# Reading a nanobody interface, one change at a time

The surface this nanobody covers is a largely helical patch on an anti-sigma factor antagonist from Victivallis, where leucine, isoleucine and phenylalanine lie beside arginine and lysine. All structures here, and all judgments that binding rises, falls or holds, are computed rather than measured.

Target: MELDFKSENGVTVLTMSGRLDSATSGPAEQKISEELSRGGSWIVLMRDLEYVSSAGLRVFLLMAKRLRAAGGKLALAEPAPGVREVLDISGFSTIFTICGDLNDARTALQ

Starting nanobody: QVQLVESGGGLVQPGRSLRLSCAASGYSDEFFVAAWYRQAPGKQRELVASIFIGDFENYADSVKGRFTISRDNGKNTVYLQMNSLKPEDTAVYYCNVFPGKYWGQGTQVTVSS

In silico complex, binder last:
Amino acid sequence: MELDFKSENGVTVLTMSGRLDSATSGPAEQKISEELSRGGSWIVLMRDLEYVSSAGLRVFLLMAKRLRAAGGKLALAEPAPGVREVLDISGFSTIFTICGDLNDARTALQ
Amino acid sequence: QVQLVESGGGLVQPGRSLRLSCAASGYSDEFFVAAWYRQAPGKQRELVASIFIGDFENYADSVKGRFTISRDNGKNTVYLQMNSLKPEDTAVYYCNVFPGKYWGQGTQVTVSS
Repeated sequence: MELDFKSENGVTVLTMSGRLDSATSGPAEQKISEELSRGGSWIVLMRDLEYVSSAGLRVFLLMAKRLRAAGGKLALAEPAPGVREVLDISGFSTIFTICGDLNDARTALQ
Repeated sequence: QVQLVESGGGLVQPGRSLRLSCAASGYSDEFFVAAWYRQAPGKQRELVASIFIGDFENYADSVKGRFTISRDNGKNTVYLQMNSLKPEDTAVYYCNVFPGKYWGQGTQVTVSS
């Protein structure tokens, strides 16, 4: 599981690569928690995210809770079909903006 | 096997309150999210409220400030407290939980003079 953080104009784009499962979610959560001090609004770019488990979904809930408390927003961008299905059946579309590409996610955060 | 049973609906006057319950029997896992949906005659089912693990709550704009979703610590029951009920809240209310594809039978709420 690889994480890349890139901030510009008050928006952080987190690119997640690989698998977000019970083995990788703890380390990922710790690193993301450290980086949440950047503030602002975030986009999770899921272009290279191959898999997410229910343990992995908790990471996104942590992010949403922390960002909402600080007045920021969170969008999810470019999930592969399998990942998108997990997001849909878990009810994430009820609390997250999920966009087909990064530019739409940037617009949705405005 | 797993059954979800909604209860607490009824006929009430505008401005009154109802509390809906969704009891999950046979469900042994901690749910990641539980939600209440409603469907009025001739309309599509719409999300009303959801509660995620860690008690992250989400509400439709039409019910914010009036409805509260909650769960018991045993994780077998989800509630929807509905205050200041309006005629447009009239619908069949359904609960749903994840992981899994479990839906309840629904409970009718009618708000009318």

Numbering is sequential along each chain and follows no antibody scheme. Each design changes the best so far, called the incumbent.

## Design 1

Q: Do S50N and F52I leave the binder's predicted affinity intact?

A: No, it drops. In CDR2, F52 lies against the target's L61, G91, F92 and I95, while S50 grazes T94 and I95. The variant cannot be placed reliably. Losing the ring may cost hydrophobic contact, but either change could be responsible.

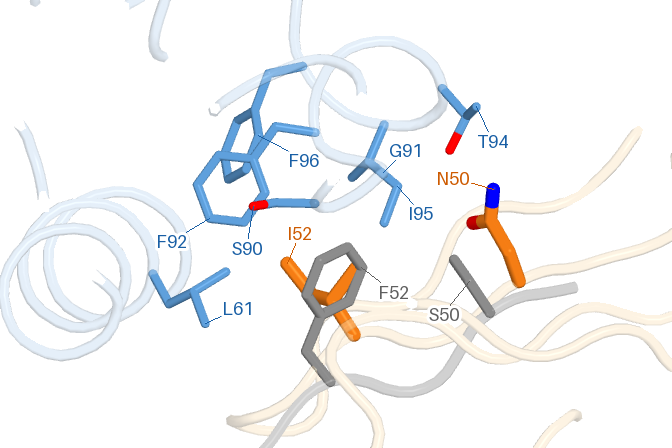
S50N and F52I near the target's L61, F92 and I95, with old side chains gray, new ones orange and target residues blue. Only one of the repeated predictions is pictured each time, with dashes for its possible hydrogen bonds; a bond that most other predictions lack is treated as absent in the text.

## Design 2

Q: My colleague thinks F56Q is predicted to bind more poorly than the incumbent. Is that true?

A: Yes, the prediction agrees. F56, in CDR2, meets the target's K65, R68 and I95, and with glutamine the pose is uncertain. An amide probably covers their nonpolar parts less well than a ring.

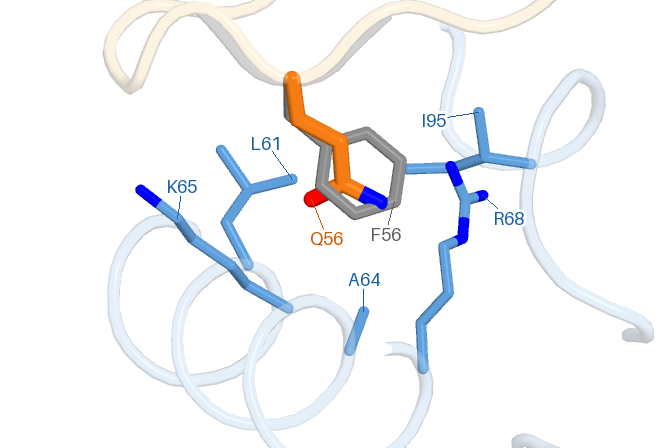
F56Q, laid onto the earlier pose, near the target's K65, R68 and I95.

## Design 3

Q: Does G54L make this a better binder in the prediction?

A: Yes, it does. This CDR2 glycine only brushes the target's K65, whereas leucine reaches L61 and L62. The added hydrophobic contact seems to outweigh two losses: binder F32's contact with target R58, and binder N58's hydrogen bond to the target's T94 backbone. G54L is carried forward.

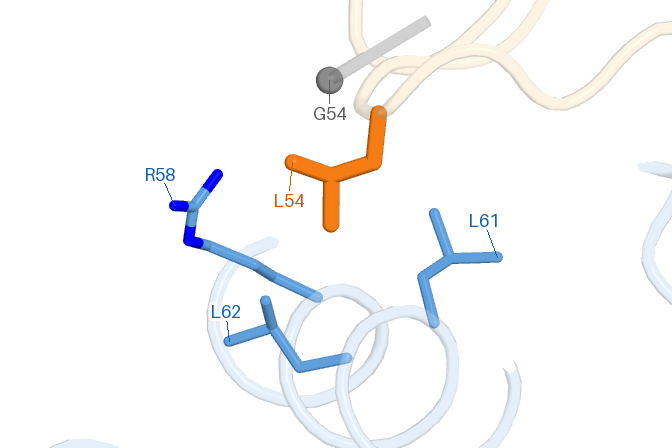
G54L beside the target's R58, L61 and L62.

## Design 4

Q: Where does the F32T, F98Y variant stand against the incumbent in predicted binding?

A: Far behind. F32, in CDR1, rests on the target's L57, L61 and F92, and F98, in CDR3, on I89 and S90. No dependable pose emerges. Both changes add polarity at largely nonpolar contacts, but their effects cannot be separated.

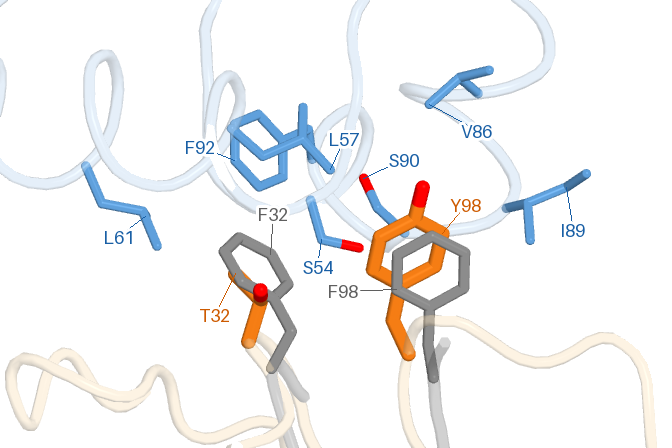
F32T and F98Y near the target's L57, L61, I89 and S90.

## Design 5

Q: If the incumbent acquired F52Y and N58Q, which way would predicted binding move?

A: Sharply downward. Binder F52 touches the target's G91, F92 and I95, and binder N58 touches T94. The variant's placement is doubtful. An extra hydroxyl or a longer amide may not fit here.

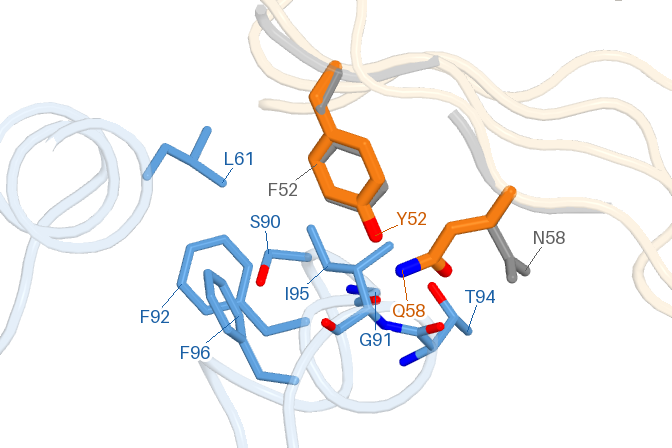
F52Y and N58Q, laid onto the earlier pose, near the target's F92, T94 and I95.

## Design 6

Q: Does F98L preserve predicted affinity?

A: No, it falls steeply. The incumbent's ring contacts the target's I89 and S90, and with leucine the pose is unresolved. In this background, the smaller side chain may offer too little surface.

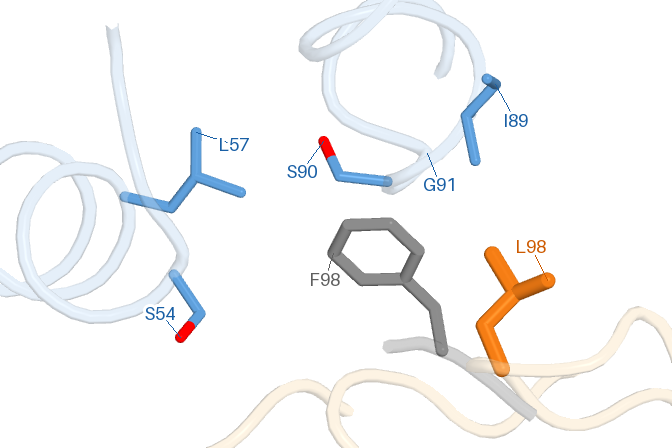
F98L near the target's I89 and S90.

## Design 7

Q: Is my colleague right to expect poorer binding from L54Y?

A: No, predicted binding is comparable. Tyrosine keeps leucine's contacts with the target's L61 and L62 and adds K65. Binder F32 also gains target S90, and binder P99 gains target S54. The site apparently accepts either large side chain, and the incumbent keeps leucine.

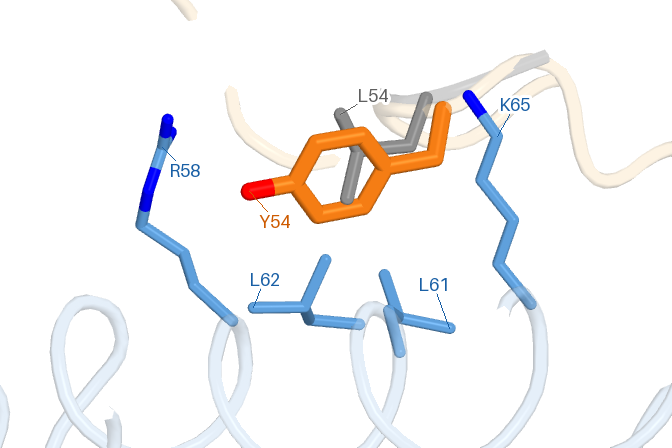
L54Y beside the target's L61, L62 and K65.

## Design 8

Q: Do F32L and F56W make a better predicted binder?

A: No, a much worse one, with no trustworthy pose. F32 covers the target's L57, L61 and F92, while F56 covers L61, A64, K65 and I95. Both replacements are hydrophobic, so shape may matter at one site or both.

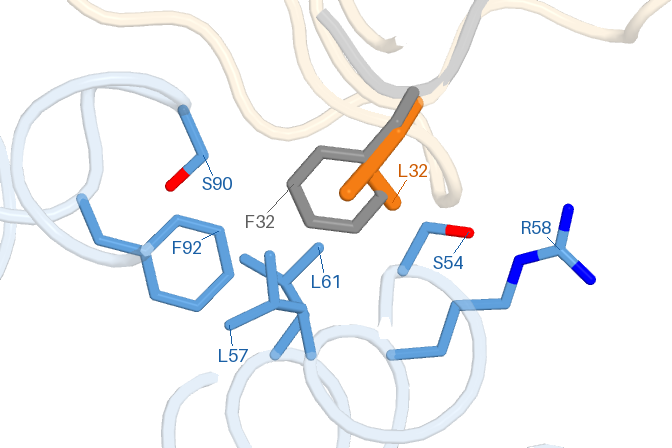
F32L near the target's L57, L61 and F92.

## Design 9

Q: Would you tell me where V33L stands in predicted binding?

A: Behind the incumbent. This CDR1 valine skims the target's S90, and leucine makes fuller contact with it. The contacts do not explain the decline.

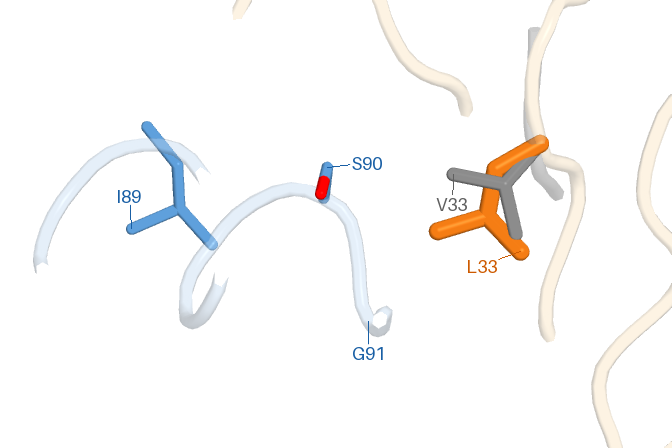
V33L near the target's I89, S90 and G91.

## Design 10

Q: Suppose the incumbent gains F32Y and F98I. Where would predicted binding go?

A: Far down, and the pose becomes uncertain. Tyrosine may bring an unwelcome hydroxyl toward the target's L57, L61 and F92, while isoleucine removes the ring that meets I89 and S90. Neither change is tested alone.

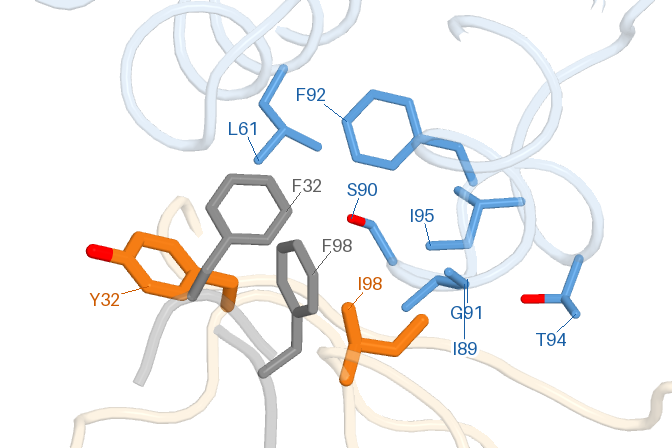
F32Y and F98I near the target's L61, I89, S90 and F92.

## Design 11

Q: Does predicted affinity survive P99L?

A: No, it drops heavily. This CDR3 proline hardly reaches the target's S54, yet the variant has no reliable placement. So light a contact explains little; proline's rigidity may help shape the loop.

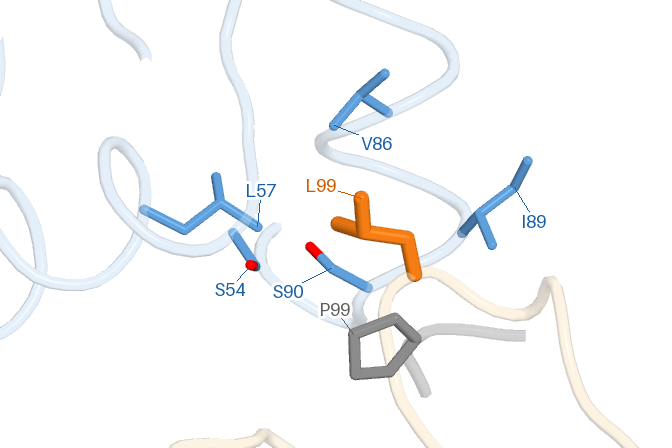
P99L near the target's S54, L57 and I89.

## Design 12

Q: My colleague expects F98T to bind more poorly than the incumbent. What is your opinion?

A: The prediction agrees, by a wide margin, and leaves the pose unsettled. Small, polar threonine probably cannot replace the ring against the target's I89 and S90 in this background.

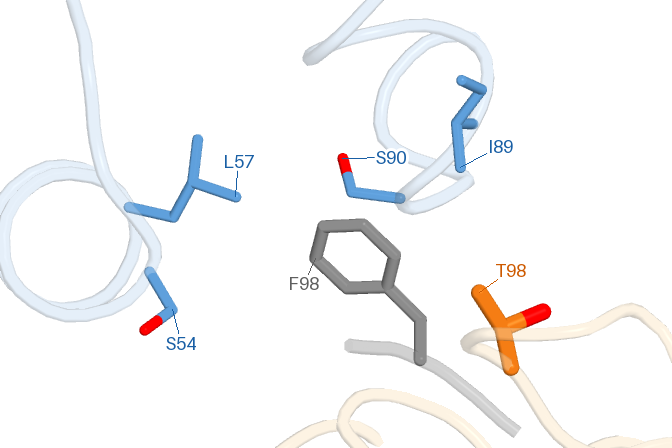
F98T near the target's I89 and S90.

## Design 13

Q: Does F56S improve the binder, as modelled?

A: No, it makes it far worse, and the model cannot dock it with confidence. Serine is presumably too short and polar to span the target's L61, A64, K65 and I95 as phenylalanine does.

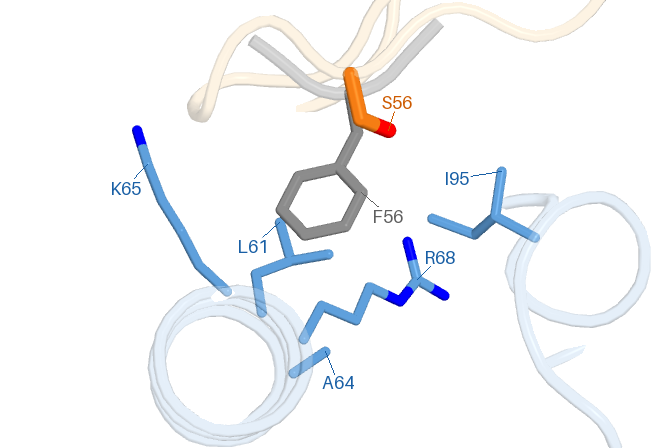
F56S, laid onto the earlier pose, near the target's L61, A64, K65 and I95.

## Design 14

Q: How does F56L compare with the incumbent in predicted binding?

A: It falls behind. Leucine retains the target's L61 and K65 but loses A64 and I95. Together with the glutamine and serine results, this suggests that the position needs the ring's reach as well as its hydrophobicity.

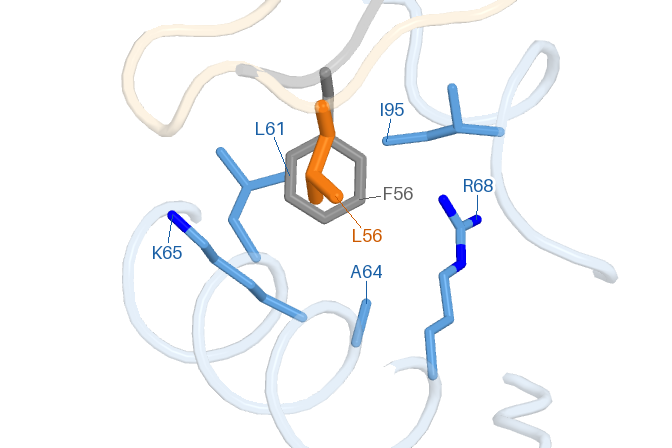
F56L near the target's L61, A64, K65 and I95.

## Design 15

Q: Were the incumbent to acquire F32R, which way would predicted binding move?

A: Steeply downward, with no credible pose. A charged side chain replaces the ring against the target's L57, L61 and F92. Burying that charge would probably be costly.

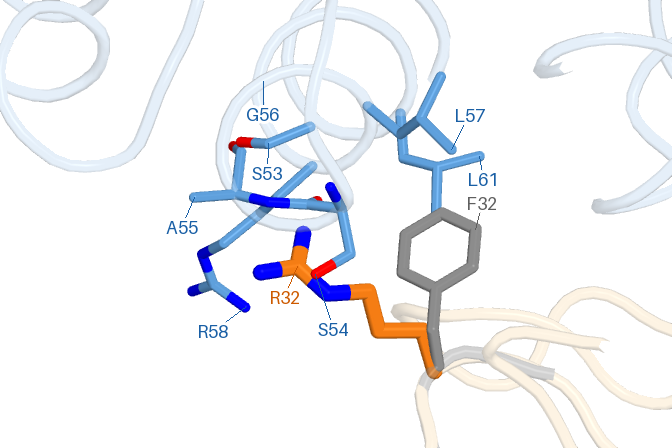
F32R, laid onto the earlier pose, near the target's L57, R58 and L61.

## Design 16

Q: Does V33R leave predicted affinity unchanged?

A: No, it actually increases. Valine's faint contact with the target's S90 gives way to arginine against G91, while binder F52 loses target F92. No salt bridge appears, and the contacts leave the gain unexplained. V33R joins G54L in the incumbent.

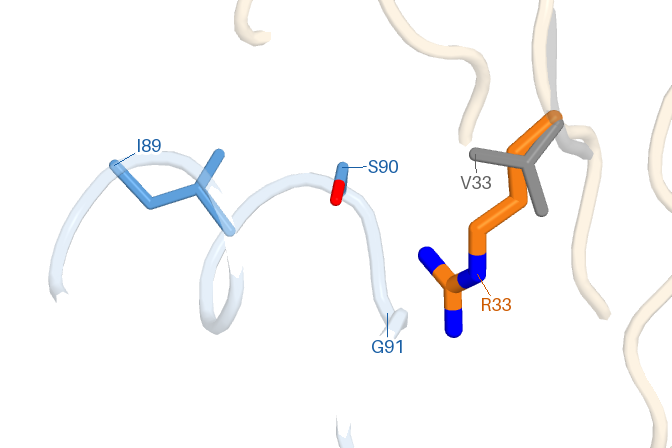
V33R near the target's I89, S90 and G91.

## Design 17

Q: Is it true, as my colleague thinks, that F31I with F98L lowers predicted binding?

A: No, it raises it. Position 31, in CDR1, has no lasting target contact before or after. L98 keeps the target's S90 but gives up the ring's contacts with L57 and I89. Binder R33 loses target G91, while framework L47 gains target T94 and binder F52 gains target L61 and F92, perhaps through a shift in seating.

F98L fares very poorly in design 6, so its effect appears to depend on I31, R33 or both. Both new changes are carried forward, with neither credited alone.

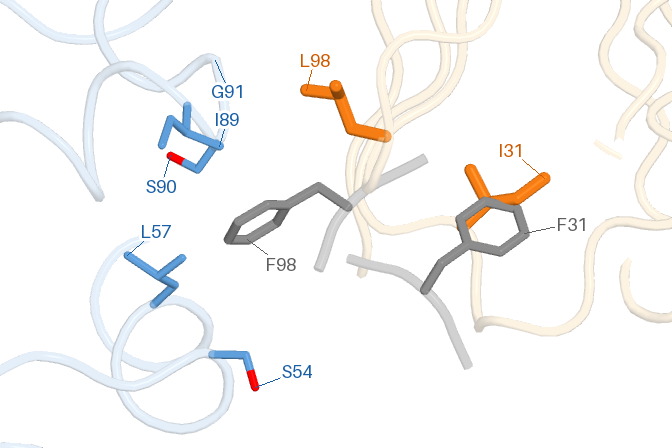
F31I and F98L, with the target's L57, I89 and S90.

## Design 18

Q: Does L98K make a better binder in the prediction?

A: No, it is about the same. Lysine loses leucine's contact with the target's S90 and finds no stable partner. Binder P99 gains target G91, and binder L47 loses target T94. Position 98 now seems to contribute little directly, and L98 stays.

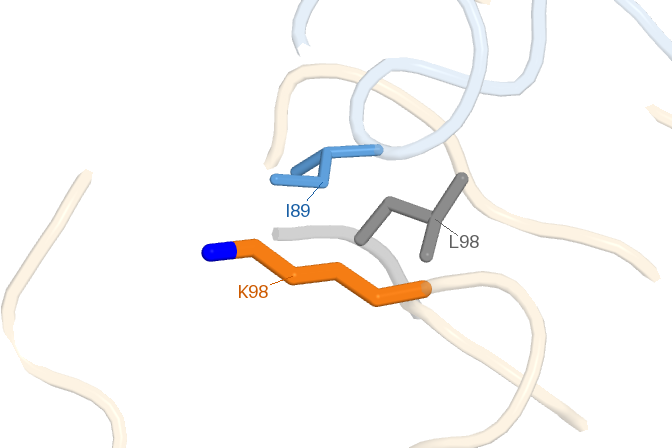
L98K near the target's I89, with the old binder laid onto the new pose.

## Design 19

Q: Where does the I53M, L54D variant stand in predicted binding?

A: Far behind the incumbent. In CDR2, M53 keeps the target's R58 but loses L61. D54 preserves a backbone hydrogen bond to K65 and forms a salt bridge with R58, but gives up leucine's contacts with L61 and L62. Binder L47 also loses target T94. The charge pair apparently cannot repay the lost hydrophobic contact, though the two changes are not separated.

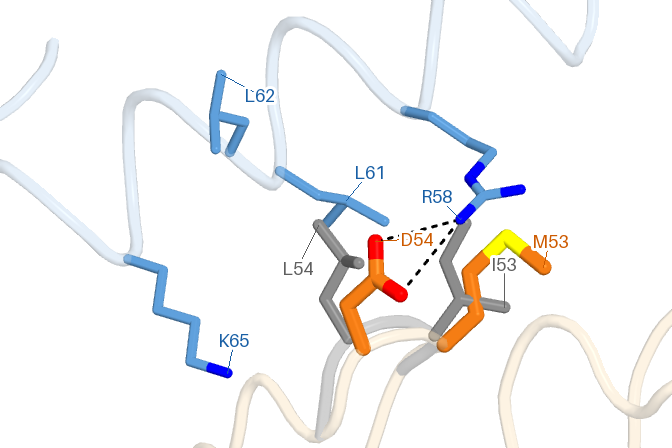
I53M and L54D beside the target's R58, L61, L62 and K65.

## What this target wants

The best design carries F31I, V33R, G54L and F98L. Its interface is modelled with confidence, and it is predicted to bind far better than the start.

Final nanobody: QVQLVESGGGLVQPGRSLRLSCAASGYSDEIFRAAWYRQAPGKQRELVASIFILDFENYADSVKGRFTISRDNGKNTVYLQMNSLKPEDTAVYYCNVLPGKYWGQGTQVTVSS

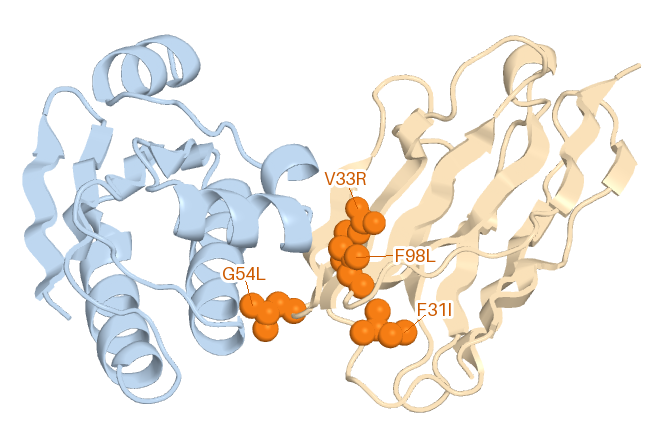
The final complex, with the target pale blue, the binder pale orange and changed side chains as orange spheres.

The predictions favor hydrophobic coverage around the target's L61, which binder F32, F52, I53, L54 and F56 all touch. They favor phenylalanine at binder position 32, against the target's L57, S90 and F92, and at 56, against A64, K65, R68 and I95. F52, against the target's G91, F92 and I95, also looks worth keeping, though it is only ever changed in pairs.

Binder position 54 suits leucine or tyrosine over the target's L61 and L62. Backbone hydrogen bonds link binder L54 to target K65 and binder E57 to target R68, while binder L47 and N58 meet the target's T94 and I95.

The predictions also favor arginine at binder position 33 and proline at 99, for reasons the contacts do not reveal. Position 98 depends on context: phenylalanine is preferred in the earlier background, while leucine or lysine serves once I31 and R33 are present. They disfavor charge at 32, smaller or polar side chains at 56, and giving up hydrophobic contact at 53 and 54, even where a salt bridge forms.